Interviewer: The target is a winged helix-turn-helix DNA-binding protein from Streptosporangiaceae: MTSDGDHPGRHSWTFLSNHAHVLACLDRDPDATMREVAAQVGITLRGVQAIVADLAREGYVHVERQGRRNHYTVLRDRPLRHPLERHASVGGLLGALRPEQAAHRADVG

The starting nanobody, numbered sequentially along its chain, is: EVQLVESGGGVVQPGGSLRLSCVASRIISRLYVVAWYRQTPGNQRDWLATINTDGRTNYADSVKGRFTVSRDNAKNTVYLQMNSLRPEDTALYYCRDLMGDYWGQGTLVTVSS

This is the structural model for those sequences.
Amino acid sequence: MTSDGDHPGRHSWTFLSNHAHVLACLDRDPDATMREVAAQVGITLRGVQAIVADLAREGYVHVERQGRRNHYTVLRDRPLRHPLERHASVGGLLGALRPEQAAHRADVG
Amino acid sequence: EVQLVESGGGVVQPGGSLRLSCVASRIISRLYVVAWYRQTPGNQRDWLATINTDGRTNYADSVKGRFTVSRDNAKNTVYLQMNSLRPEDTALYYCRDLMGDYWGQGTLVTVSS
């Protein structure tokens, strides 16, 4: 038994909820499968499905069926939910998370 | 009540082109995320394309490379450019604003020899 080998060095918390993580995945890849999203977020398939259902019900994601798969549209103009955040939009949040470093561009969405 | 108006439909020969327009009625102050659909008799509406407020676009596989969606925010208008039209593109075409769930009444496109 190794002394500290059970502690992999992962963070014990993250700044954003898994709802935000799922939004980011679907905005980046609107044709992603739920299995792919689950792998990226690091939660169960059922967890992602519940989150997507929440997001669709609350008007943050629109779902279109195309054949055997879904196409997702993240509604970037929706305000964030918490009173501390509601002056900001989903698009503003997701813009801050873009991996391509487009943060100095004046995109408002 | 109908809040969007589609126009530009008509009769065209195979291989032809048409450009459809989707304009918000006076009651809607702006268009947000707009999707285009088409419907043939006896079938469900098929999603074709979506354009986000920032101009990003997505297309159904059946129309990629032939249809292009675009927007002019100054005119509060979204367009669907349809090229290389085929008889199977004959349908009633609708636009929809996904933010408010507003629909138009549709514009008919007929592709025939």
């Amino acid at each position: 038994m190794t002394s500290d080998g059970d502690h992999p060095g992962r963070h014990s918390w993250t700044f954003l909820s898994n709802h935000a993580h799922v939004l980011a995945c679907l905005d980046r890849d609107p044709d992603a499968t739920m299995r792919e999203v689950a792998a990226q977020v690091g939660i169960t398939l059922r967890g992602v499905q519940a989150i997507v259902a929440d997001l669709a019900r609350e008007g943050y994601v629109h779902v279109e069926r195309q054949g055997r798969r879904n196409h997702y549209t993240v509604l970037r103009d929706r305000p964030l939910r918490h009173p501390l955040e509601r002056h900001a939009s989903v698009g503003g949040l997701l813009g801050a998370l873009r991996p391509e470093q487009a943060a100095h561009r004046a995109d408002v969405g | 009540e109908v809040q969007l108006v589609e126009s530009g439909g008509g009769v065209v020969q195979p291989g032809g082109s048409l450009r459809l327009s989707c304009v918000a009625s006076r009651i809607i102050s702006r268009l947000y995320v707009v999707a285009w659909y088409r419907q043939t008799p006896g079938n469900q509406r098929d999603w074709l394309a979506t354009i986000n407020t920032d101009g990003r676009t997505n297309y159904a596989d059946s129309v990629k490379g032939r249809f292009t969606v675009s927007r002019d925010n100054a005119k509060n208008t979204v367009y669907l450019q349809m090229n290389s039209l085929r008889p199977e593109d004959t349908a009633l075409y609708y636009c929809r604003d996904l933010m408010g769930d507003y629909w138009g009444q549709g514009t008919l496109v007929t592709v025939s020899s």

Designer: Every structure and binding outcome here is a computational prediction, and none has been measured.

Interviewer: The first round is N58D, in the binder's CDR2, where asparagine rests against the target's H71. What happens?

Designer: It scores far below the parent, the best design so far, and yields no reliable docked structure. Aspartate is about the same size, so the added negative charge may be unwelcome here.

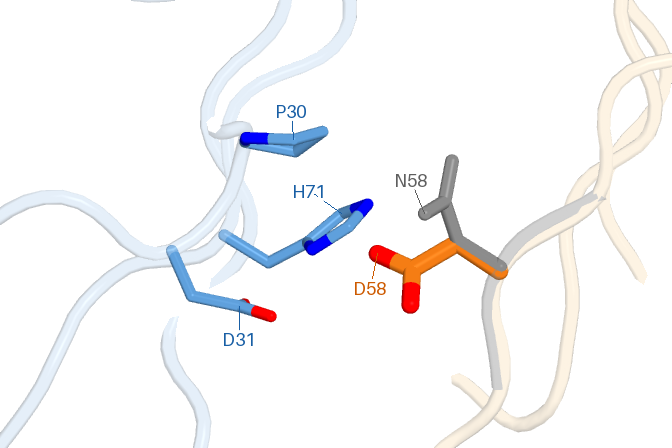
N58D overlaid on the parent's pose, with the old side chain gray, the new one orange and target residues P30, D31 and H71 blue. The close-ups each come from a single predicted structure, whose polar contacts are dashed; the text follows the consensus of the predictions, so the two can differ.

Interviewer: Next is M99L in CDR3. The methionine lies against the target's D77 and R78, and its backbone hydrogen-bonds to R78.

Designer: This lands far below the parent, with no dependable binding mode. Both side chains are hydrophobic, and the contacts don't explain the drop.

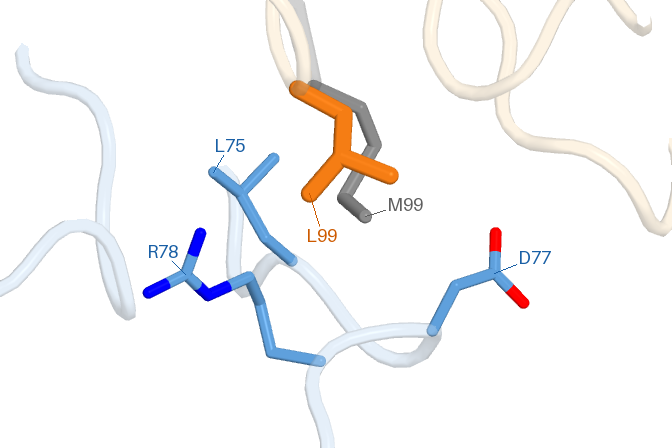
M99L beside target residues L75, D77 and R78.

Interviewer: What about V33P/T50Q? The binder's V33, in CDR1, contacts the target's L75, while T50, in CDR2, grazes the target's T73.

Designer: The pair scores far below the parent, and its placement is uncertain. Proline could distort the backbone, or the longer glutamine could crowd the target's strand.

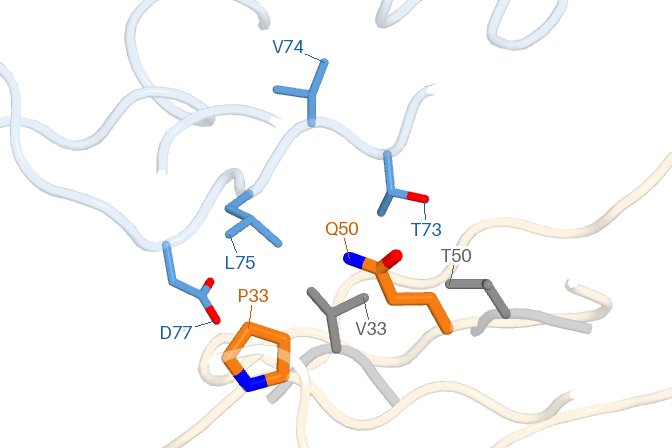
V33P/T50Q with target residues T73, V74, L75 and D77.

Interviewer: Then comes N58V/Y59W/R96Y/L98I. In CDR2, N58 meets the target's H71 and Y59 brushes its Q66. In CDR3, R96 forms a salt bridge with the target's E64, and L98 sits on its H62 and T73.

Designer: Far below the parent, without a trustworthy complex. Tyrosine cannot keep the salt bridge, which may matter, but any of the four mutations could be responsible.

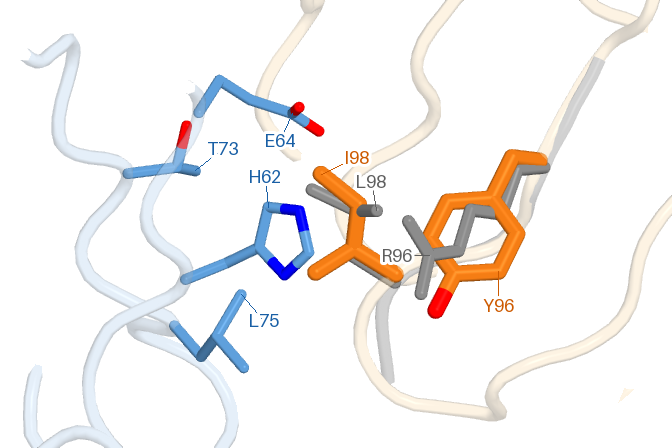
R96Y and L98I overlaid on the parent's pose, near target H62, E64, T73 and L75.

Interviewer: How does D54F/N58S fare? Both are in CDR2, with D54 just reaching the target's R76 and N58 against its H71.

Designer: It scores far below the parent and has no settled pose. Removing an acid near an arginine could be costly, as could shortening residue 58.

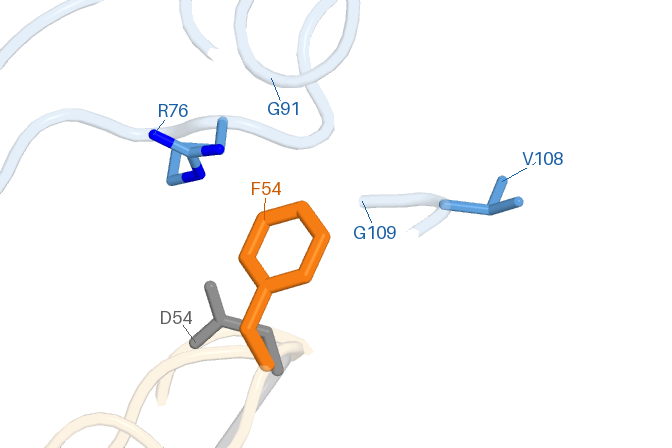
D54F overlaid on the parent's pose, near target R76, V108 and G109.

Interviewer: Now M99Y, replacing the methionine that lies along the target's D77 and R78.

Designer: That scores above the parent and takes its place. Tyrosine keeps those contacts and the backbone hydrogen bond to R78. Its flat, rigid ring probably covers this stretch of loop better than a flexible methionine does.

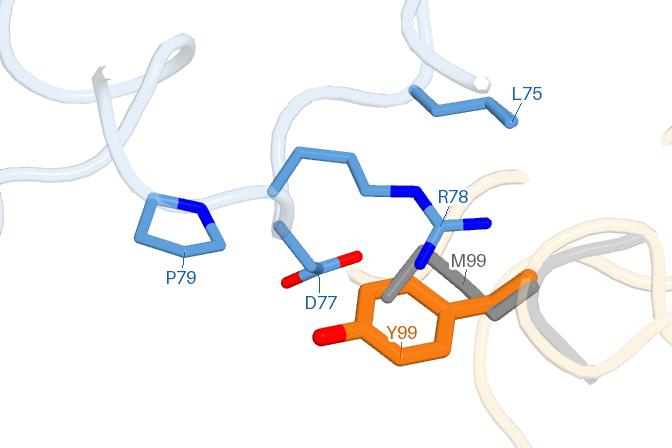
M99Y with target residues L75, D77, R78 and P79.

Interviewer: Next, Y32F/Y59D. The binder's Y32, in CDR1, leans on the target's D77, and Y59 has no steady contact in this parent.

Designer: The result is level with the parent, which stays. F32 still leans on D77, suggesting the hydroxyl is dispensable. D59 skims the target's Q66, and the binder's D61 gains a backbone hydrogen bond to Q66, with no net benefit.

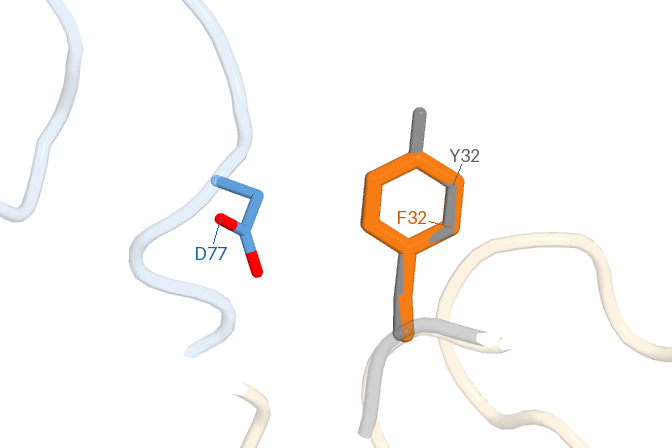
Y32F next to the target's D77.

Interviewer: And N52Q/Y99N? N52, in CDR2, only grazes the target's T73 and V74, while Y99 has its contacts with D77 and R78.

Designer: This scores above the parent, so both mutations carry forward. Q52 hydrogen-bonds to the backbone of V74 and rests against the target's R76. The binder's R56 also settles against R76, and its L98 against the target's L75. N99 keeps only light contacts, so glutamine's extra reach seems the likelier benefit, though it isn't tested alone.

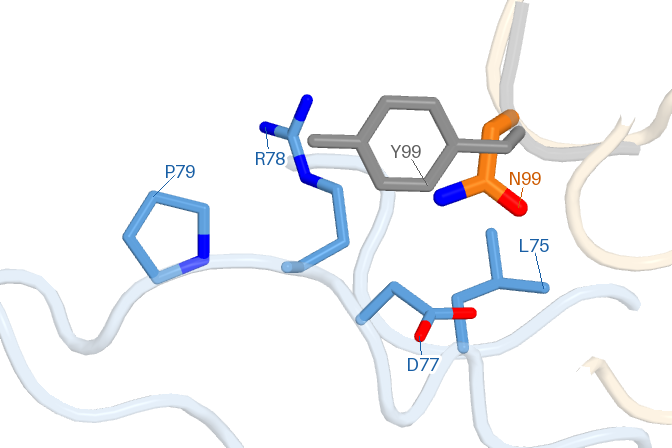
Y99N with target residues L75, D77, R78 and P79.

Interviewer: Then T53S/R56F/N58M/L98T. In CDR2, T53 hydrogen-bonds to the target's D77, R56 pairs with its D27 but lies against the like-charged R76, and N58 meets H71. L98 covers the target's H62, T73 and L75.

Designer: It falls far below the parent, with no credible docking. The lost salt bridge or the smaller residue at 98 could contribute, but their effects can't be separated from the rest.

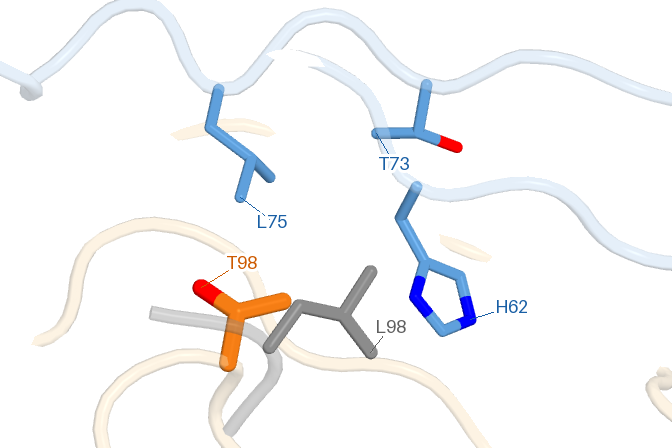
L98T overlaid on the parent's pose, near target H62, T73 and L75.

Interviewer: What of Y59A/N99G? Y59 brushes the target's Q66, and N99 lightly touches its L75, D77 and R78.

Designer: That pair scores far below the parent. A59 still brushes Q66, and G99 makes a backbone hydrogen bond to R78, so the contacts hardly account for it. Glycine may leave CDR3 too flexible.

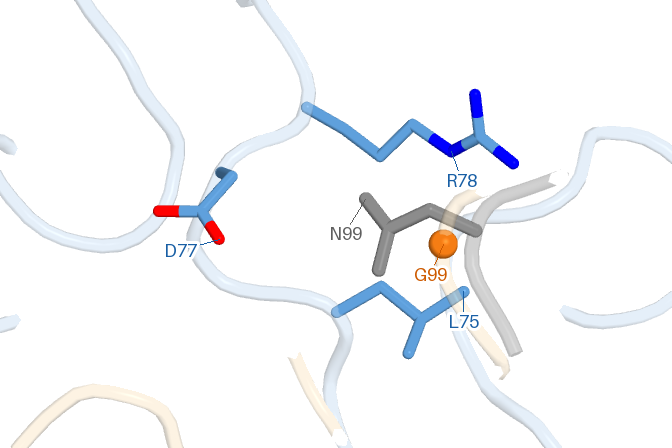
N99G beside target residues L75, D77 and R78.

Interviewer: Next is Y32N/T50N/T53S/L98G. Y32 and T53 both engage the target's D77, T50 skims its T73, and L98 spans its H62, T73 and L75.

Designer: The variant comes in far below the parent and can't be placed with confidence. Glycine removes the whole leucine side chain from that patch, a plausible cost, though three other mutations accompany it.

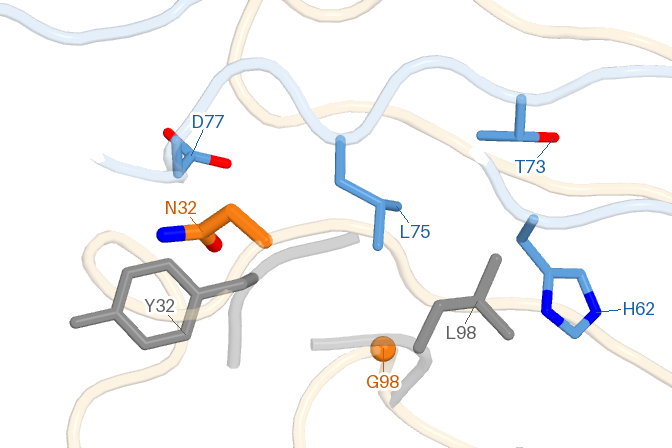
Y32N and L98G overlaid on the parent's pose, near target H62, T73, L75 and D77.

Interviewer: How about V33A/Y59P, where valine contacts the target's L75 and tyrosine grazes its Q66?

Designer: It scores about even with the parent and isn't kept. A33 lightly touches the target's T73 and L75, and P59 still grazes Q66. The binder's T50, D61 and N99 draw closer to T73, Q66 and R78 respectively, while its R56 leaves R76. These small shifts may cancel out.

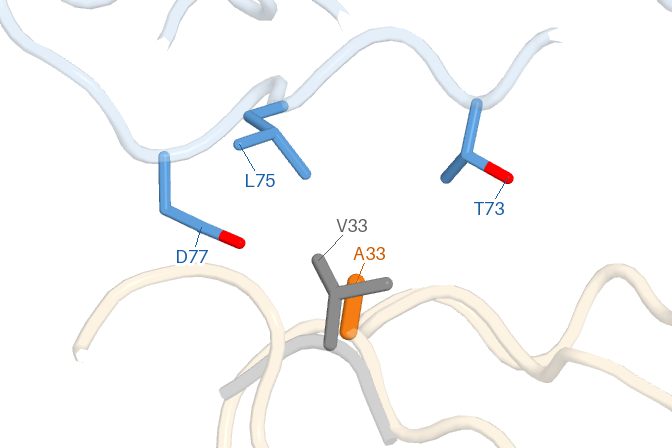
V33A with target residues T73, L75 and D77.

Interviewer: Now T53I/R56S/R96S/L98S. T53 hydrogen-bonds to the target's D77, and R56 bridges to its D27. R96 here hydrogen-bonds to the target's H62, which L98 covers along with T73 and L75.

Designer: This scores far below the parent, and no convincing complex emerges. Isoleucine has no hydroxyl for D77, and the serines are much shorter than what they replace, so several contacts probably go at once.

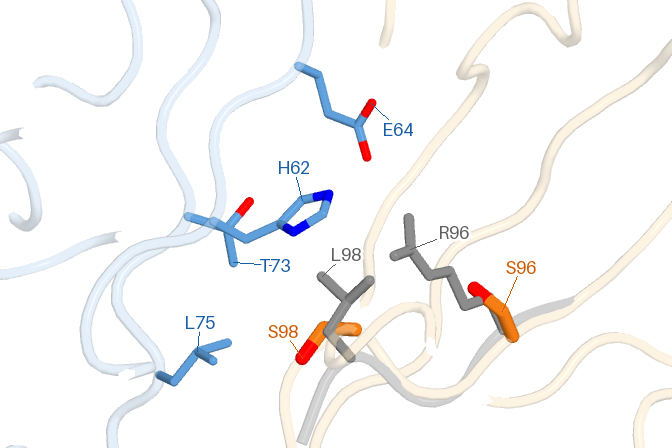
R96S and L98S overlaid on the parent's pose, near target H62, E64, T73 and L75.

Interviewer: And Y32N/N58Y, changing the residues against the target's D77 and H71?

Designer: It ties with the parent, roughly, and the parent stays. N32 hydrogen-bonds to D77, while Y58 reaches the target's P30 as well as H71. The binder's N99 gains a hydrogen bond to R78, but its T53 loses the one to D77, and V33 and R56 shift contacts. Gains and losses seem to balance.

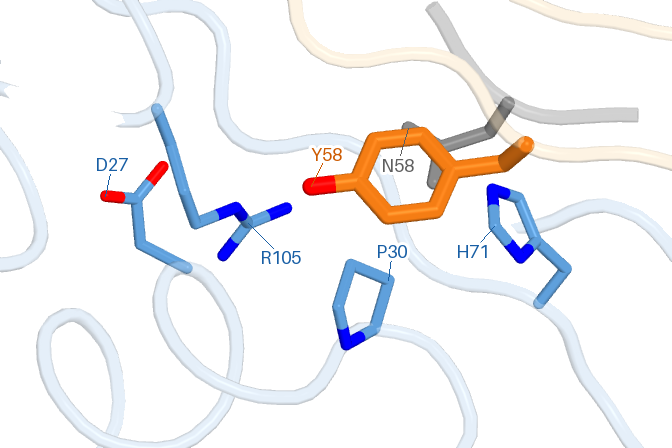
N58Y with target residues D27, P30 and H71.

Interviewer: Then T50M/Y59W, at binder positions that only just reach the target's T73 and Q66.

Designer: Far below the parent, with the pose unresolved. Both side chains grow, so crowding is possible. A light contact needn't mean there is room to spare.

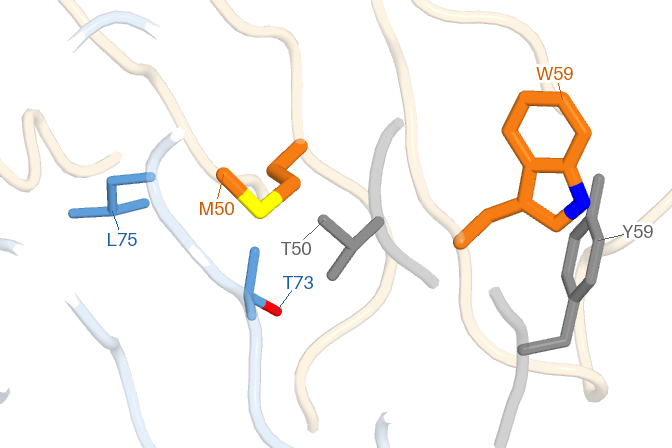
T50M/Y59W with target residues T73 and L75.

Interviewer: What does Y32N do alone, replacing the ring against the target's D77?

Designer: It scores below the parent. N32 now hardly reaches D77, although the binder's T53 moves closer to it. The ring appears useful, and N58Y probably compensated for its loss when the two mutations came together.

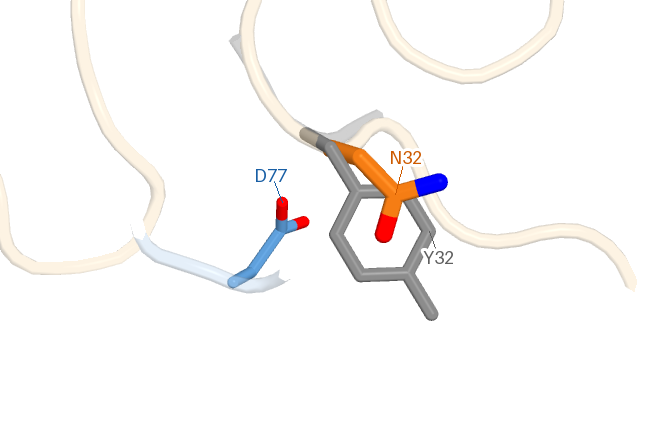
Y32N next to the target's D77.

Interviewer: Next, V33A/R56E/Y59P/N99Y. V33 contacts the target's L75, and R56 pairs with its D27 while lying against R76. Y59 brushes the target's Q66, and N99 skims its L75, D77 and R78.

Designer: This scores above the parent, and all four mutations carry forward. E56 gives up D27 and forms a salt bridge with R76, replacing a like-charge neighbour with an opposite one. Y99 again lies along D77 and R78, with the backbone hydrogen bond to R78. A33 and P59 touch lightly, while the binder's R96 loses its bond to H62 and L98 leaves L75. Since V33A/Y59P alone was neutral, the gain probably comes from R56E, N99Y or both.

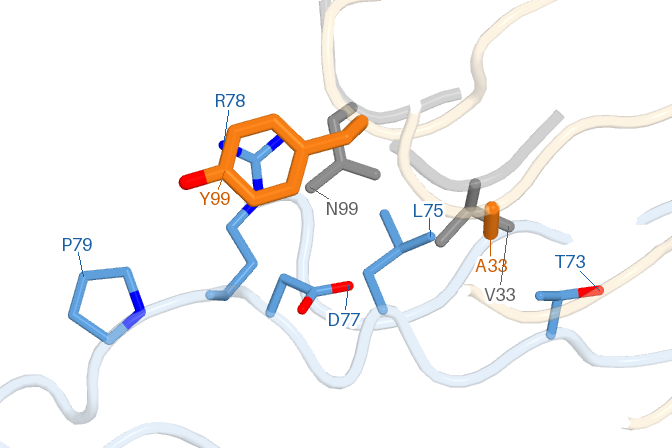
V33A and N99Y with target residues T73, L75, D77, R78 and P79.

Interviewer: And L98Y/Y99E? L98 sits on the target's H62 and T73, and Y99 on its D77 and R78.

Designer: That scores below the parent, which stays. Y98 keeps leucine's contacts, reaches the target's L75 and hydrogen-bonds to its E64, and the binder's R96 regains H62. However, E99 retains only contact with R78, losing the backbone hydrogen bond. Replacing a ring with an acid beside D77 may outweigh the additions, though neither mutation is isolated.

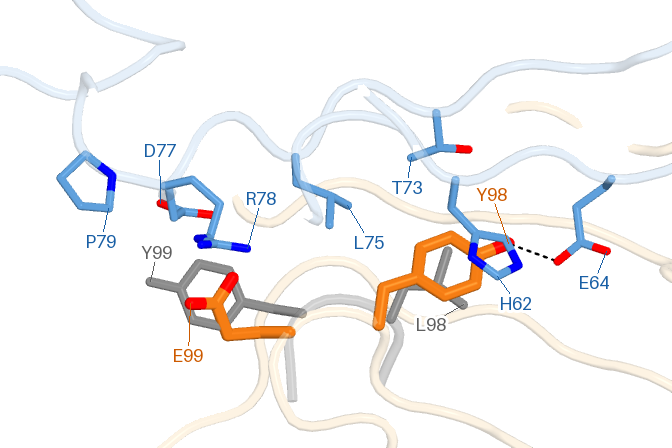
L98Y/Y99E with target residues H62, E64, T73, D77 and R78.

Interviewer: Which design is best overall?

Designer: The one carrying V33A/N52Q/R56E/Y59P/M99Y relative to the start. It scores far above the starting nanobody, with a confidently predicted interface: EVQLVESGGGVVQPGGSLRLSCVASRIISRLYAVAWYRQTPGNQRDWLATIQTDGETNPADSVKGRFTVSRDNAKNTVYLQMNSLRPEDTALYYCRDLYGDYWGQGTLVTVSS

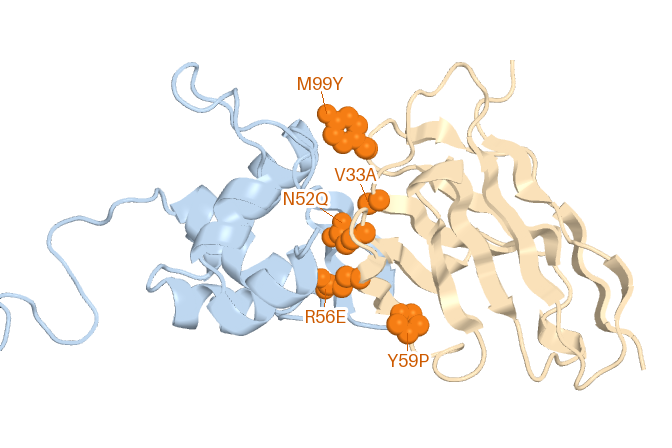
The final complex, with the target pale blue, the binder pale orange and the side chains that differ from the start as orange spheres.

Interviewer: So what does this target want from a binder?

Designer: The predictions favor aromatic rings at binder positions 32 and 99, against the target's D77 and R78, with T53 hydrogen-bonding to D77. Tyrosine at 99 has the clearest support, from a single mutation. Around the target's R76, they favor acids, D54 and E56, plus Q52, which is long enough to reach the backbone of V74.

Along the target's strands, the binder's L98 covers H62 and T73, and N58 meets H71. The framework contributes too, though it is never varied: Y37 hydrogen-bonds to E64, W47 lies across E64, Q66 and H71, and D61 pairs with R69.

The predictions disfavor aspartate at 58, leucine at 99 and asparagine alone at 32. Less certainly, because the mutations come in groups, they argue against enlarging residue 50, shrinking 98, tryptophan at 59, and glycine or glutamate at 99.